# Design review: a nanobody against CyaY

The target was the iron-sulfur cluster assembly protein CyaY from Actinobacillus succinogenes.

Target sequence: MNVAEFHQNIDQLWDSIEEQLEAQDADADCDRQGSVFTITFDDRSQIVVNKQEPLLELWLASRLGGLHFAWKNNDWVNGQGVRFWDALTEACQAHGEQVSFI

Starting nanobody, numbered sequentially along the chain: EVQLVESGGGLVQAGGSLRLFCAASGFTISSYNTAWLRQAPGKRREWVAYISSNGTILYADSVRDRFTISRDNAKNTVSLQMNSLKPEDTAIYFCAARERRRRGGTRTTLRFAHWGQGTQVTVSS

In silico complex, binder last:
Amino acid sequence: MNVAEFHQNIDQLWDSIEEQLEAQDADADCDRQGSVFTITFDDRSQIVVNKQEPLLELWLASRLGGLHFAWKNNDWVNGQGVRFWDALTEACQAHGEQVSFI
Amino acid sequence: EVQLVESGGGLVQAGGSLRLFCAASGFTISSYNTAWLRQAPGKRREWVAYISSNGTILYADSVRDRFTISRDNAKNTVSLQMNSLKPEDTAIYFCAARERRRRGGTRTTLRFAHWGQGTQVTVSS
């Protein structure tokens, strides 16, 4: 994955996060600024998803802590084999939204 | 002025089919993200199917393979074809819509802004 593919992939991933939250009627707002995508919940807590271009990594910060994902086998996966989409599902639940990502 | 009106609900036997329609007035449905949601007695409202203005389609796991959402821009409607209906599909079905994110904005509120009154679907065993 080159830098251009990295940005295109993550921009599409951000679009998908918004669509899946909206489809499931989640009480959340999204904000994009530079390399940072932020989900804000009704209680004002946040999930942060950001690009780490020098490492070609996707980073996730939530109430559950920080996780770092790399592109392997057409998916974003961390060092323990956890998929980004599954981690985001757990993070949203920790912030009070019962949504599932695919 | 903006309205969504559902129709096509009714009583149907298990294994049967129904088609729901959501008619939009006061706006162009193709510029909006639209969803079907349902609420059974004593349960929270749950999503069923979604179609974005860009054509992305999503389904809840419980209805994938049985339900099909589609949009007819000429008739300004979104429909839900429901096949292989089960008693657990019994609910009031709502159509909801939100205008797609405007170009140039950084913040997006994801809550549906417009809701229909709902149409009852009852599936008997």
């Amino acid at each position: 994955m080159n830098v251009a593919e990295f940005h295109q992939n993550i921009d599409q991933l951000w679009d998908s996060i918004e669509e899946q939250l909206e489809a499931q009627d989640a009480d959340a707002d999204c904000d994009r600024q530079g390399s940072v995508f932020t989900i804000t919940f009704d209680d004002r807590s946040q999930i942060v998803v950001n690009k780490q271009e020098p490492l070609l990594e996707l980073w996730l910060a939530s109430r559950l802590g920080g996780l770092h994902f790399a592109w392997k086998n057409n998916d974003w996966v961390n060092g323990q084999g956890v998929r980004f989409w599954d981690a985001l599902t757990e993070a949203c639940q920790a912030h009070g939204e019962q949504v599932s990502f695919i | 002025e903006v309205q969504l009106v559902e129709s096509g609900g009714g009583l149907v036997q298990a294994g049967g089919s129904l088609r729901l329609f959501c008619a939009a007035s006061g706006f162009t449905i193709s510029s909006y993200n639209t969803a079907w949601l349902r609420q059974a007695p004593g349960k929270r409202r749950e999503w069923v199917a979604y179609i974005s203005s860009n054509g992305t389609i999503l389904y809840a796991d419980s209805v994938r393979d049985r339900f099909t959402i589609s949009r007819d821009n000429a008739k300004n409607t979104v429909s839900l074809q429901m096949n292989s209906l089960k008693p657990e599909d019994t609910a009031i079905y709502f159509c909801a819509a939100r205008e797609r994110r405007r170009r140039g904005g950084t913040r997006t509120t994801l809550r549906f802004a417009h809701w229909g009154q709902g149409t009852q679907v009852t599936v008997s065993s």

All structures and binding outcomes here were predicted from computed models of the interface, not measured.

## 1. Positions 58 and 112

The first candidate changed L to R at position 58 and F to Y at position 112, and predicted affinity fell. Binder R58 formed a salt bridge with target E19 but gave up leucine's contact with A23. Binder Y112 hydrogen-bonded to the target's E22 backbone but left D25, as did binder W115. The new polar contacts apparently did not repay the lost packing, and the starting sequence remained the working design.

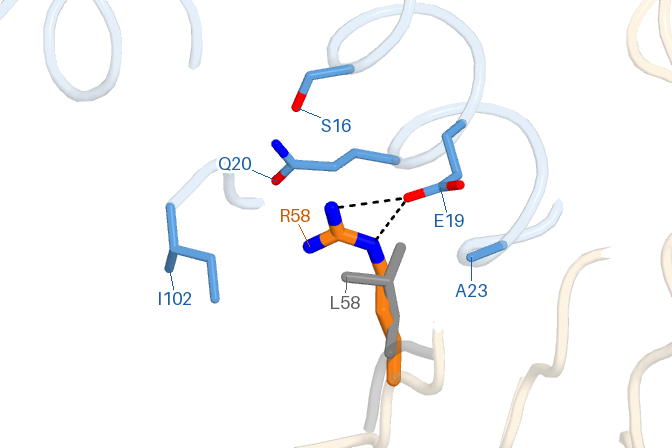
L to R at position 58, with the old side chain gray, the new one orange, and target residues including E19, Q20 and A23 blue. Only one of the repeated predictions is pictured each time, with dashes for its possible hydrogen bonds; the text counts only contacts that most of the models share.

## 2. Positions 108 and 111

Changing T to M at position 108 and R to Y at position 111 was predicted to be very harmful. Binder M108 kept its backbone bond to target C30 and added packing against E18 and E22. Binder Y111, however, only grazed target D25, whereas arginine had formed salt bridges with D27, D29 and D42. Removing a positive charge from this acidic patch was a plausible cause, though neither edit was tested alone.

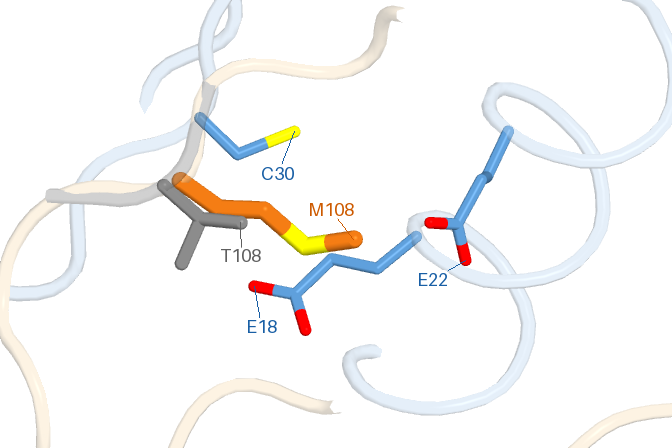
T to M at position 108, beside target E18, E22 and C30.

## 3. Positions 109 and 110

With T to S at position 109 and L to S at position 110, the modelled interface improved. Binder position 109 stayed peripheral. Binder L110 had rested against target E18, L21, E22 and C30; serine kept L21 and hydrogen-bonded to the A28 backbone through both its own backbone and its hydroxyl. A smaller residue may have let the binder's CDR3 loop lie closer to the target loop. Both edits entered the working design.

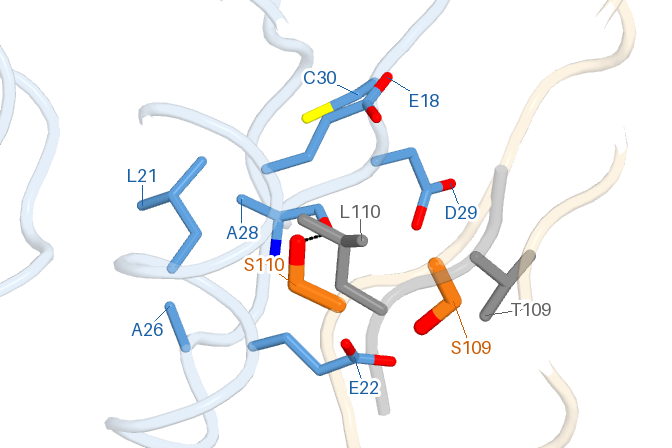
T to S at position 109 and L to S at position 110, with target L21, A28, D29 and their neighbours.

## 4. Position 110

An edit of S to R at position 110 was expected to reduce affinity sharply. The binder could no longer be placed reliably, so there were no new contacts to interpret. Arginine was probably too large for the space where serine had met target L21 and A28.

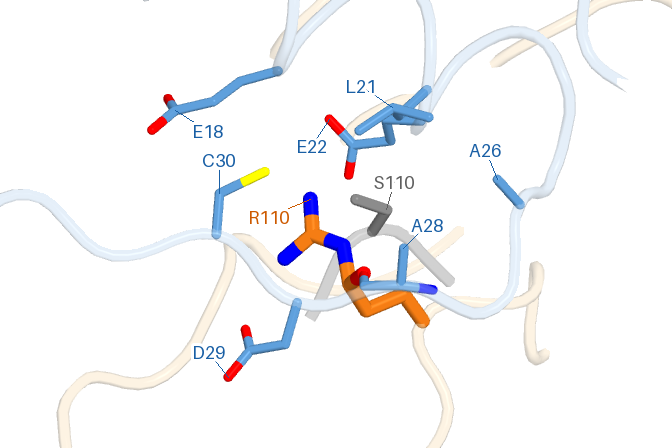
S to R at position 110, among target residues including L21, A26 and A28.

## 5. Position 108

This candidate changed T to R at position 108 and was predicted to diminish binding. Binder R108 preserved the backbone bond to target C30 and added a salt bridge with E22, while binder R111 lost its bridge to target D27. Binder R98 had already paired with target E22, so a second arginine may have crowded that site.

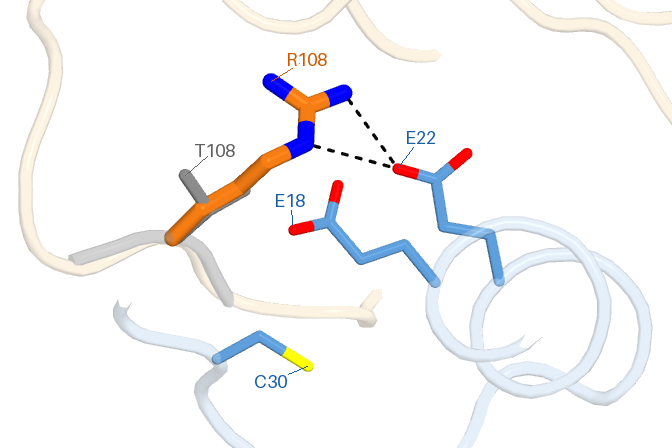
T to R at position 108, near target E18, E22 and C30.

## 6. Positions 110 and 111

Together, S to A at position 110 and R to K at position 111 were predicted to be harmless. Binder A110 lost the hydroxyl bond but retained the backbone pairing with target A28. Binder K111 lay along target D25, A26 and D27 as arginine had, keeping the salt bridge to D25 but not to D27. Small size and positive charge seemed sufficient here, but the edits were not adopted.

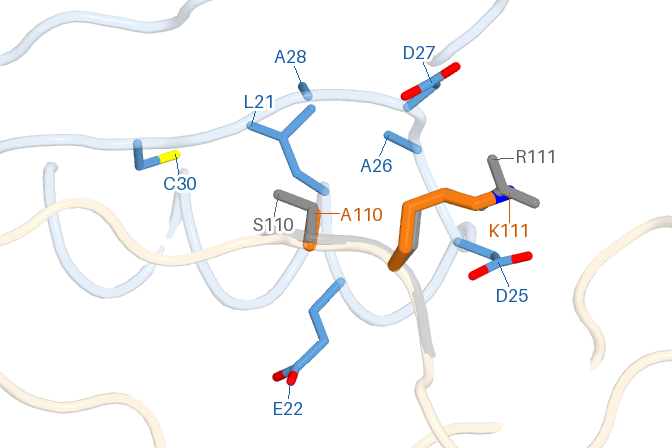
S to A at position 110 and R to K at position 111, along target residues including D25 to A28.

## 7. Positions 98 and 108

Predicted affinity rose slightly with R to K at position 98 and T to Y at position 108. Binder K98 largely withdrew from target E22, where arginine had made a salt bridge. Binder Y108 hydrogen-bonded to that glutamate and lay against both it and target E18, with the C30 backbone bond intact. One position seemed to take over from the other, and both edits were carried forward.

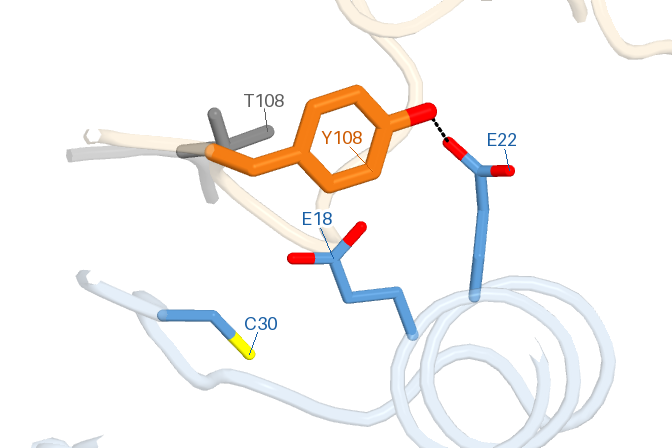
T to Y at position 108, shown with target E18, E22 and C30.

## 8. Positions 110 and 111

The pairing of S to A at position 110 and R to K at position 111 was repeated on the new working design, and the modelled interface deteriorated slightly. Binder A110 lacked serine's side-chain bonds to the backbone of target A26 and A28. Binder K111 bridged target D25 and D27 in place of D27 and D29. Either difference could have accounted for the small cost.

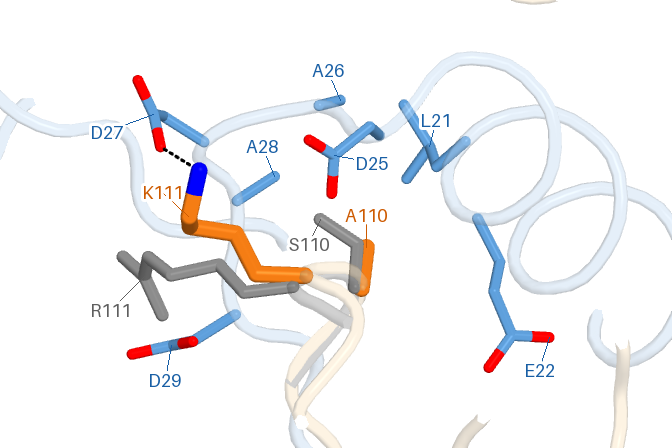
S to A at position 110 and R to K at position 111, with target L21, E22 and D25 to D29.

## 9. Position 108

Changing Y to R at position 108 was predicted to boost binding. Arginine replaced tyrosine's packing and side-chain hydrogen bond with a salt bridge to target E22, still pairing with the C30 backbone. Nearby, binder R107 gained contacts with target D29 and D31. The edit joined the working design.

This sequence differed from candidate 5 only in having K rather than R at position 98. The value of R108 therefore depended on that position, perhaps because lysine competed less for target E22.

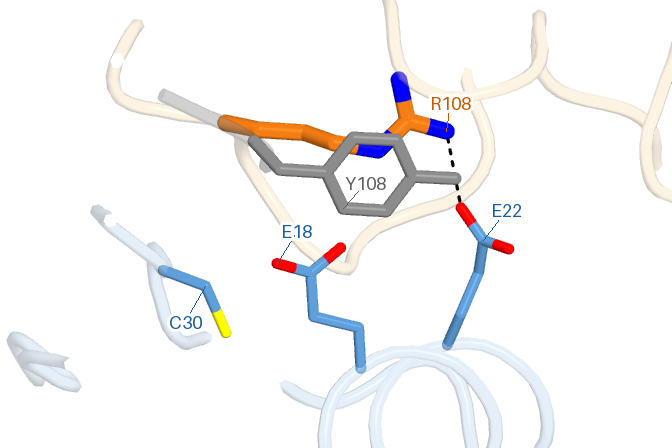
Y to R at position 108, alongside target E18, E22 and C30.

## 10. Positions 101 and 105

The combination of R to P at position 101 and G to S at position 105 was expected to reduce affinity. Neither new residue held a lasting contact with the target, so binder R101's salt bridge to target E18 and its packing against R32 disappeared. That loss may have mattered, but adding proline and removing glycine could also have restricted the shape of CDR3.

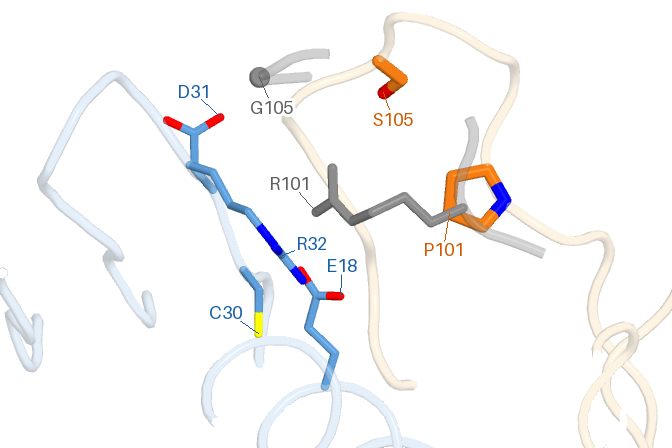
R to P at position 101 and G to S at position 105, with target E18, C30, D31 and R32.

## 11. Position 112

Predicted affinity held about level after F to M at position 112. Methionine lost the ring's contact with target A23 but still covered E22 and D25, and the backbone hydrogen bond to D25 survived. A flexible hydrophobic side chain appeared able to stand in for the aromatic one. The working design kept F112.

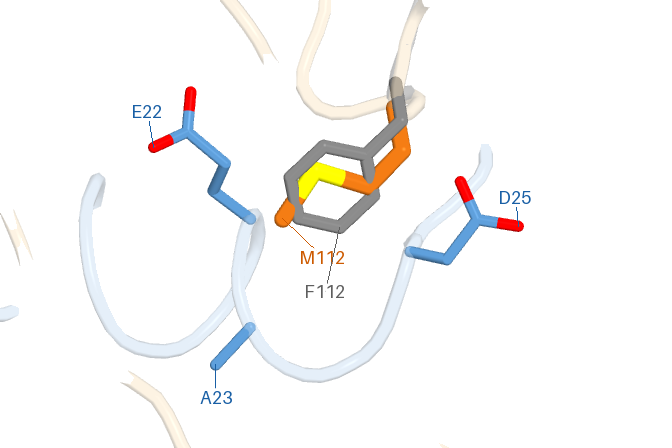
F to M at position 112, next to target E22, A23 and D25.

## 12. Positions 54 and 105

With N to K at position 54 and G to N at position 105, the modelled interface deteriorated. Both positions had been marginal. Binder K54 now formed salt bridges with target D15 and E19, and binder N105 met target R32 and Q33, hydrogen-bonding to the R32 backbone. Although binder R45 lost its bridge to target D25, the contacts did not clearly explain the decline.

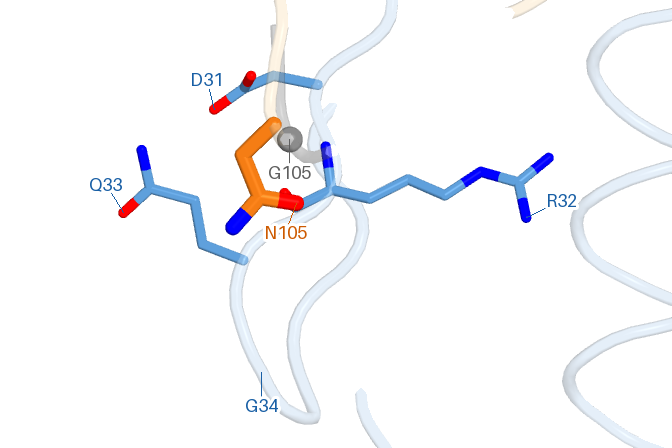
G to N at position 105, beside target D31, R32, Q33 and G34.

## 13. Position 110

On its own, S to A at position 110 was predicted to be harmless. Alanine maintained the packing against target L21 and A26 and the backbone pairing with A28, while binder K98 gained a salt bridge to target E22. Serine's hydroxyl thus looked dispensable, and small size seemed the more important property. S110 stayed in the working design.

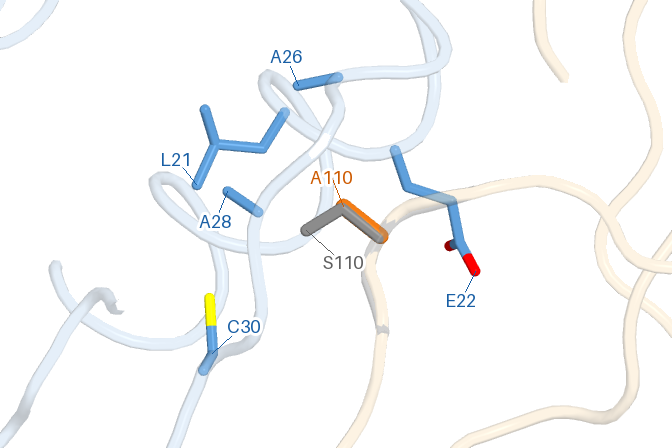
S to A at position 110, with target residues including L21, A26 and A28.

## 14. Position 56

An edit of T to R at position 56 left predicted binding essentially unchanged. Threonine's hydrogen bond to target E19 became a salt bridge, and packing against that residue persisted. The added attraction may have been offset by the cost of desolvating and ordering a long side chain. The edit was not kept.

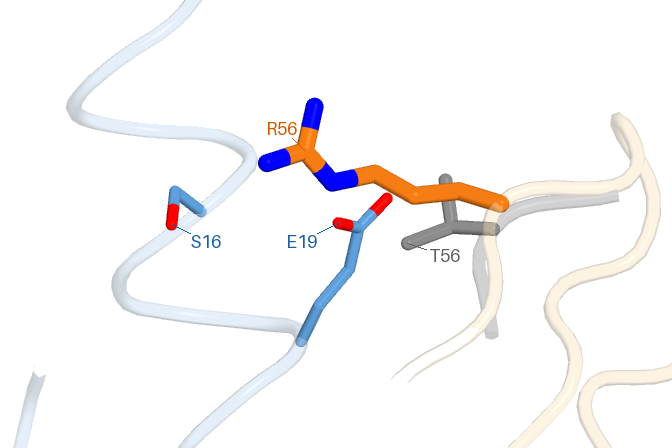
T to R at position 56, near target S16 and E19.

## 15. Positions 33 and 101

Predicted affinity fell steeply with N to H at position 33 and R to E at position 101. Binder H33 still hydrogen-bonded to target E22. Binder E101 lost the salt bridge to target E18 and only brushed E22, while binder R45 and Y50 lost polar contacts with target D25 and E22, respectively. Repulsion between the new glutamate and the acidic helix was a likely contributor, although histidine could not be cleared.

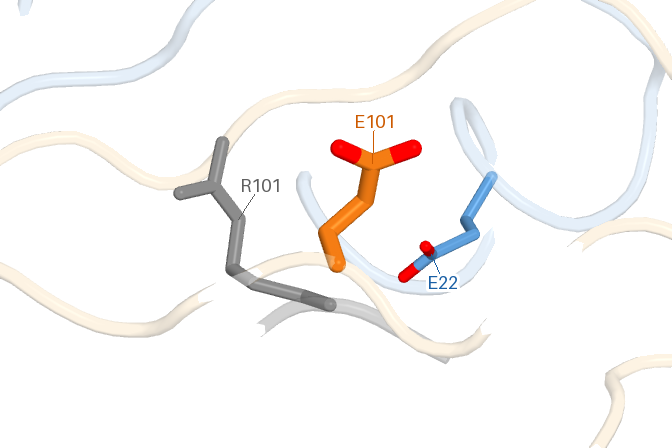
R to E at position 101 near target E22, with the old binder superimposed on the new pose.

## 16. Positions 58 and 101

This candidate combined L to H at position 58 with R to Q at position 101, and was expected to leave affinity about the same. Binder H58 hydrogen-bonded to target E19 and exchanged contact with Q20 for A23. Binder Q101 made no persistent contact. Either R101's interactions were dispensable or histidine compensated for them, so their loss alone was an uncertain explanation for candidates 10 and 15. Neither edit was retained.

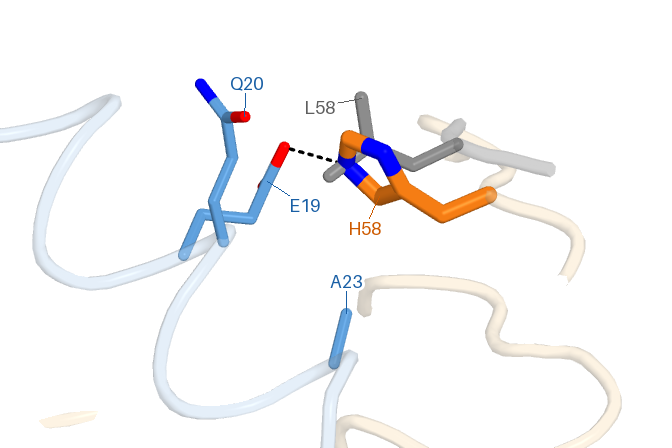
L to H at position 58, beside target E19, Q20 and A23.

## 17. Positions 50 and 58

Changing Y to R at position 50 and L to K at position 58 was predicted to diminish binding greatly. The model gave no dependable arrangement of the complex. Binder Y50 had spanned target E19, E22 and A23 and hydrogen-bonded to E22, while binder L58 had covered target E19 and Q20. Positive charge apparently could not replace this packing, despite the acidity of the helix.

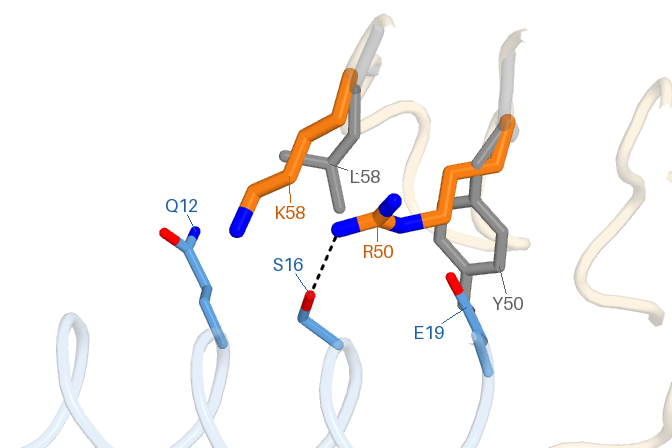
Y to R at position 50 and L to K at position 58, with target Q12, S16 and E19 and the old binder overlaid on the new pose.

## 18. Positions 58 and 112

The edits L to A at position 58 and F to R at position 112 were predicted to be severely harmful. The binder's placement was again too uncertain to yield contacts. The pair removed hydrophobic side chains from target E19 and Q20 and from E22, A23 and D25, which may have undermined packing along the helix. Their separate contributions remained unknown.

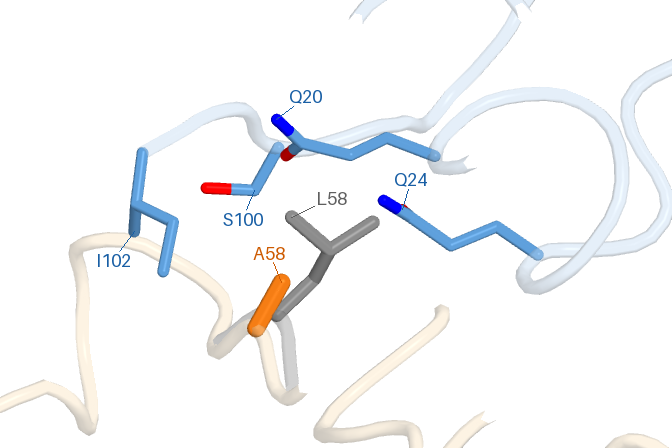
L to A at position 58, with target Q20, Q24, S100 and I102 and the old binder overlaid on the new pose.

## The final design and what the target favored

Candidate 9 was the best overall, with predicted binding far better than that of the starting nanobody. It carried R to K at position 98, T to R at position 108, T to S at position 109 and L to S at position 110.

Final sequence: EVQLVESGGGLVQAGGSLRLFCAASGFTISSYNTAWLRQAPGKRREWVAYISSNGTILYADSVRDRFTISRDNAKNTVSLQMNSLKPEDTAIYFCAAKERRRRGGTRRSSRFAHWGQGTQVTVSS

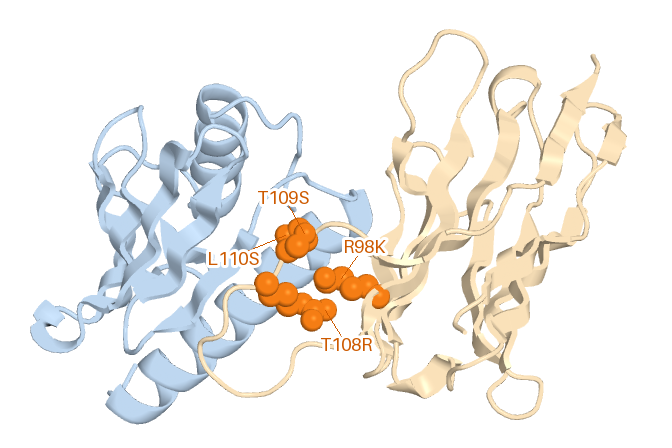
The whole final complex, with the target pale blue, the binder pale orange and the side chains that differ from the start as orange spheres.

The predictions favored a binder that covered the target helix from E18 to Q24 and ran CDR3 along the following loop and strand. Binder positions 108 and 110 paired with the target backbone at C30 and A28. Position 110 suited a small residue, S or A, while position 108 did best with R reaching target E22, provided binder position 98 was K rather than R. Positive side chains at binder positions 45 and 111 complemented target D25 and D27.

Binder W47, Y50, L58 and F112 supplied the packing on the helix, with N33, Y50 and T56 hydrogen-bonding to its glutamates. The models favored substantial uncharged side chains in that packing layer, tolerating M at 112 and, alongside another edit, H at 58.

The predictions argued most directly against R at 110 and against arginines at both 98 and 108. Paired edits also cautioned against an acid or proline at 101, replacing G105, removing the charge at 111, or putting charged residues at 50, 58 or 112. Although the site was acidic, additional salt bridges alone were no reliable route to higher predicted affinity.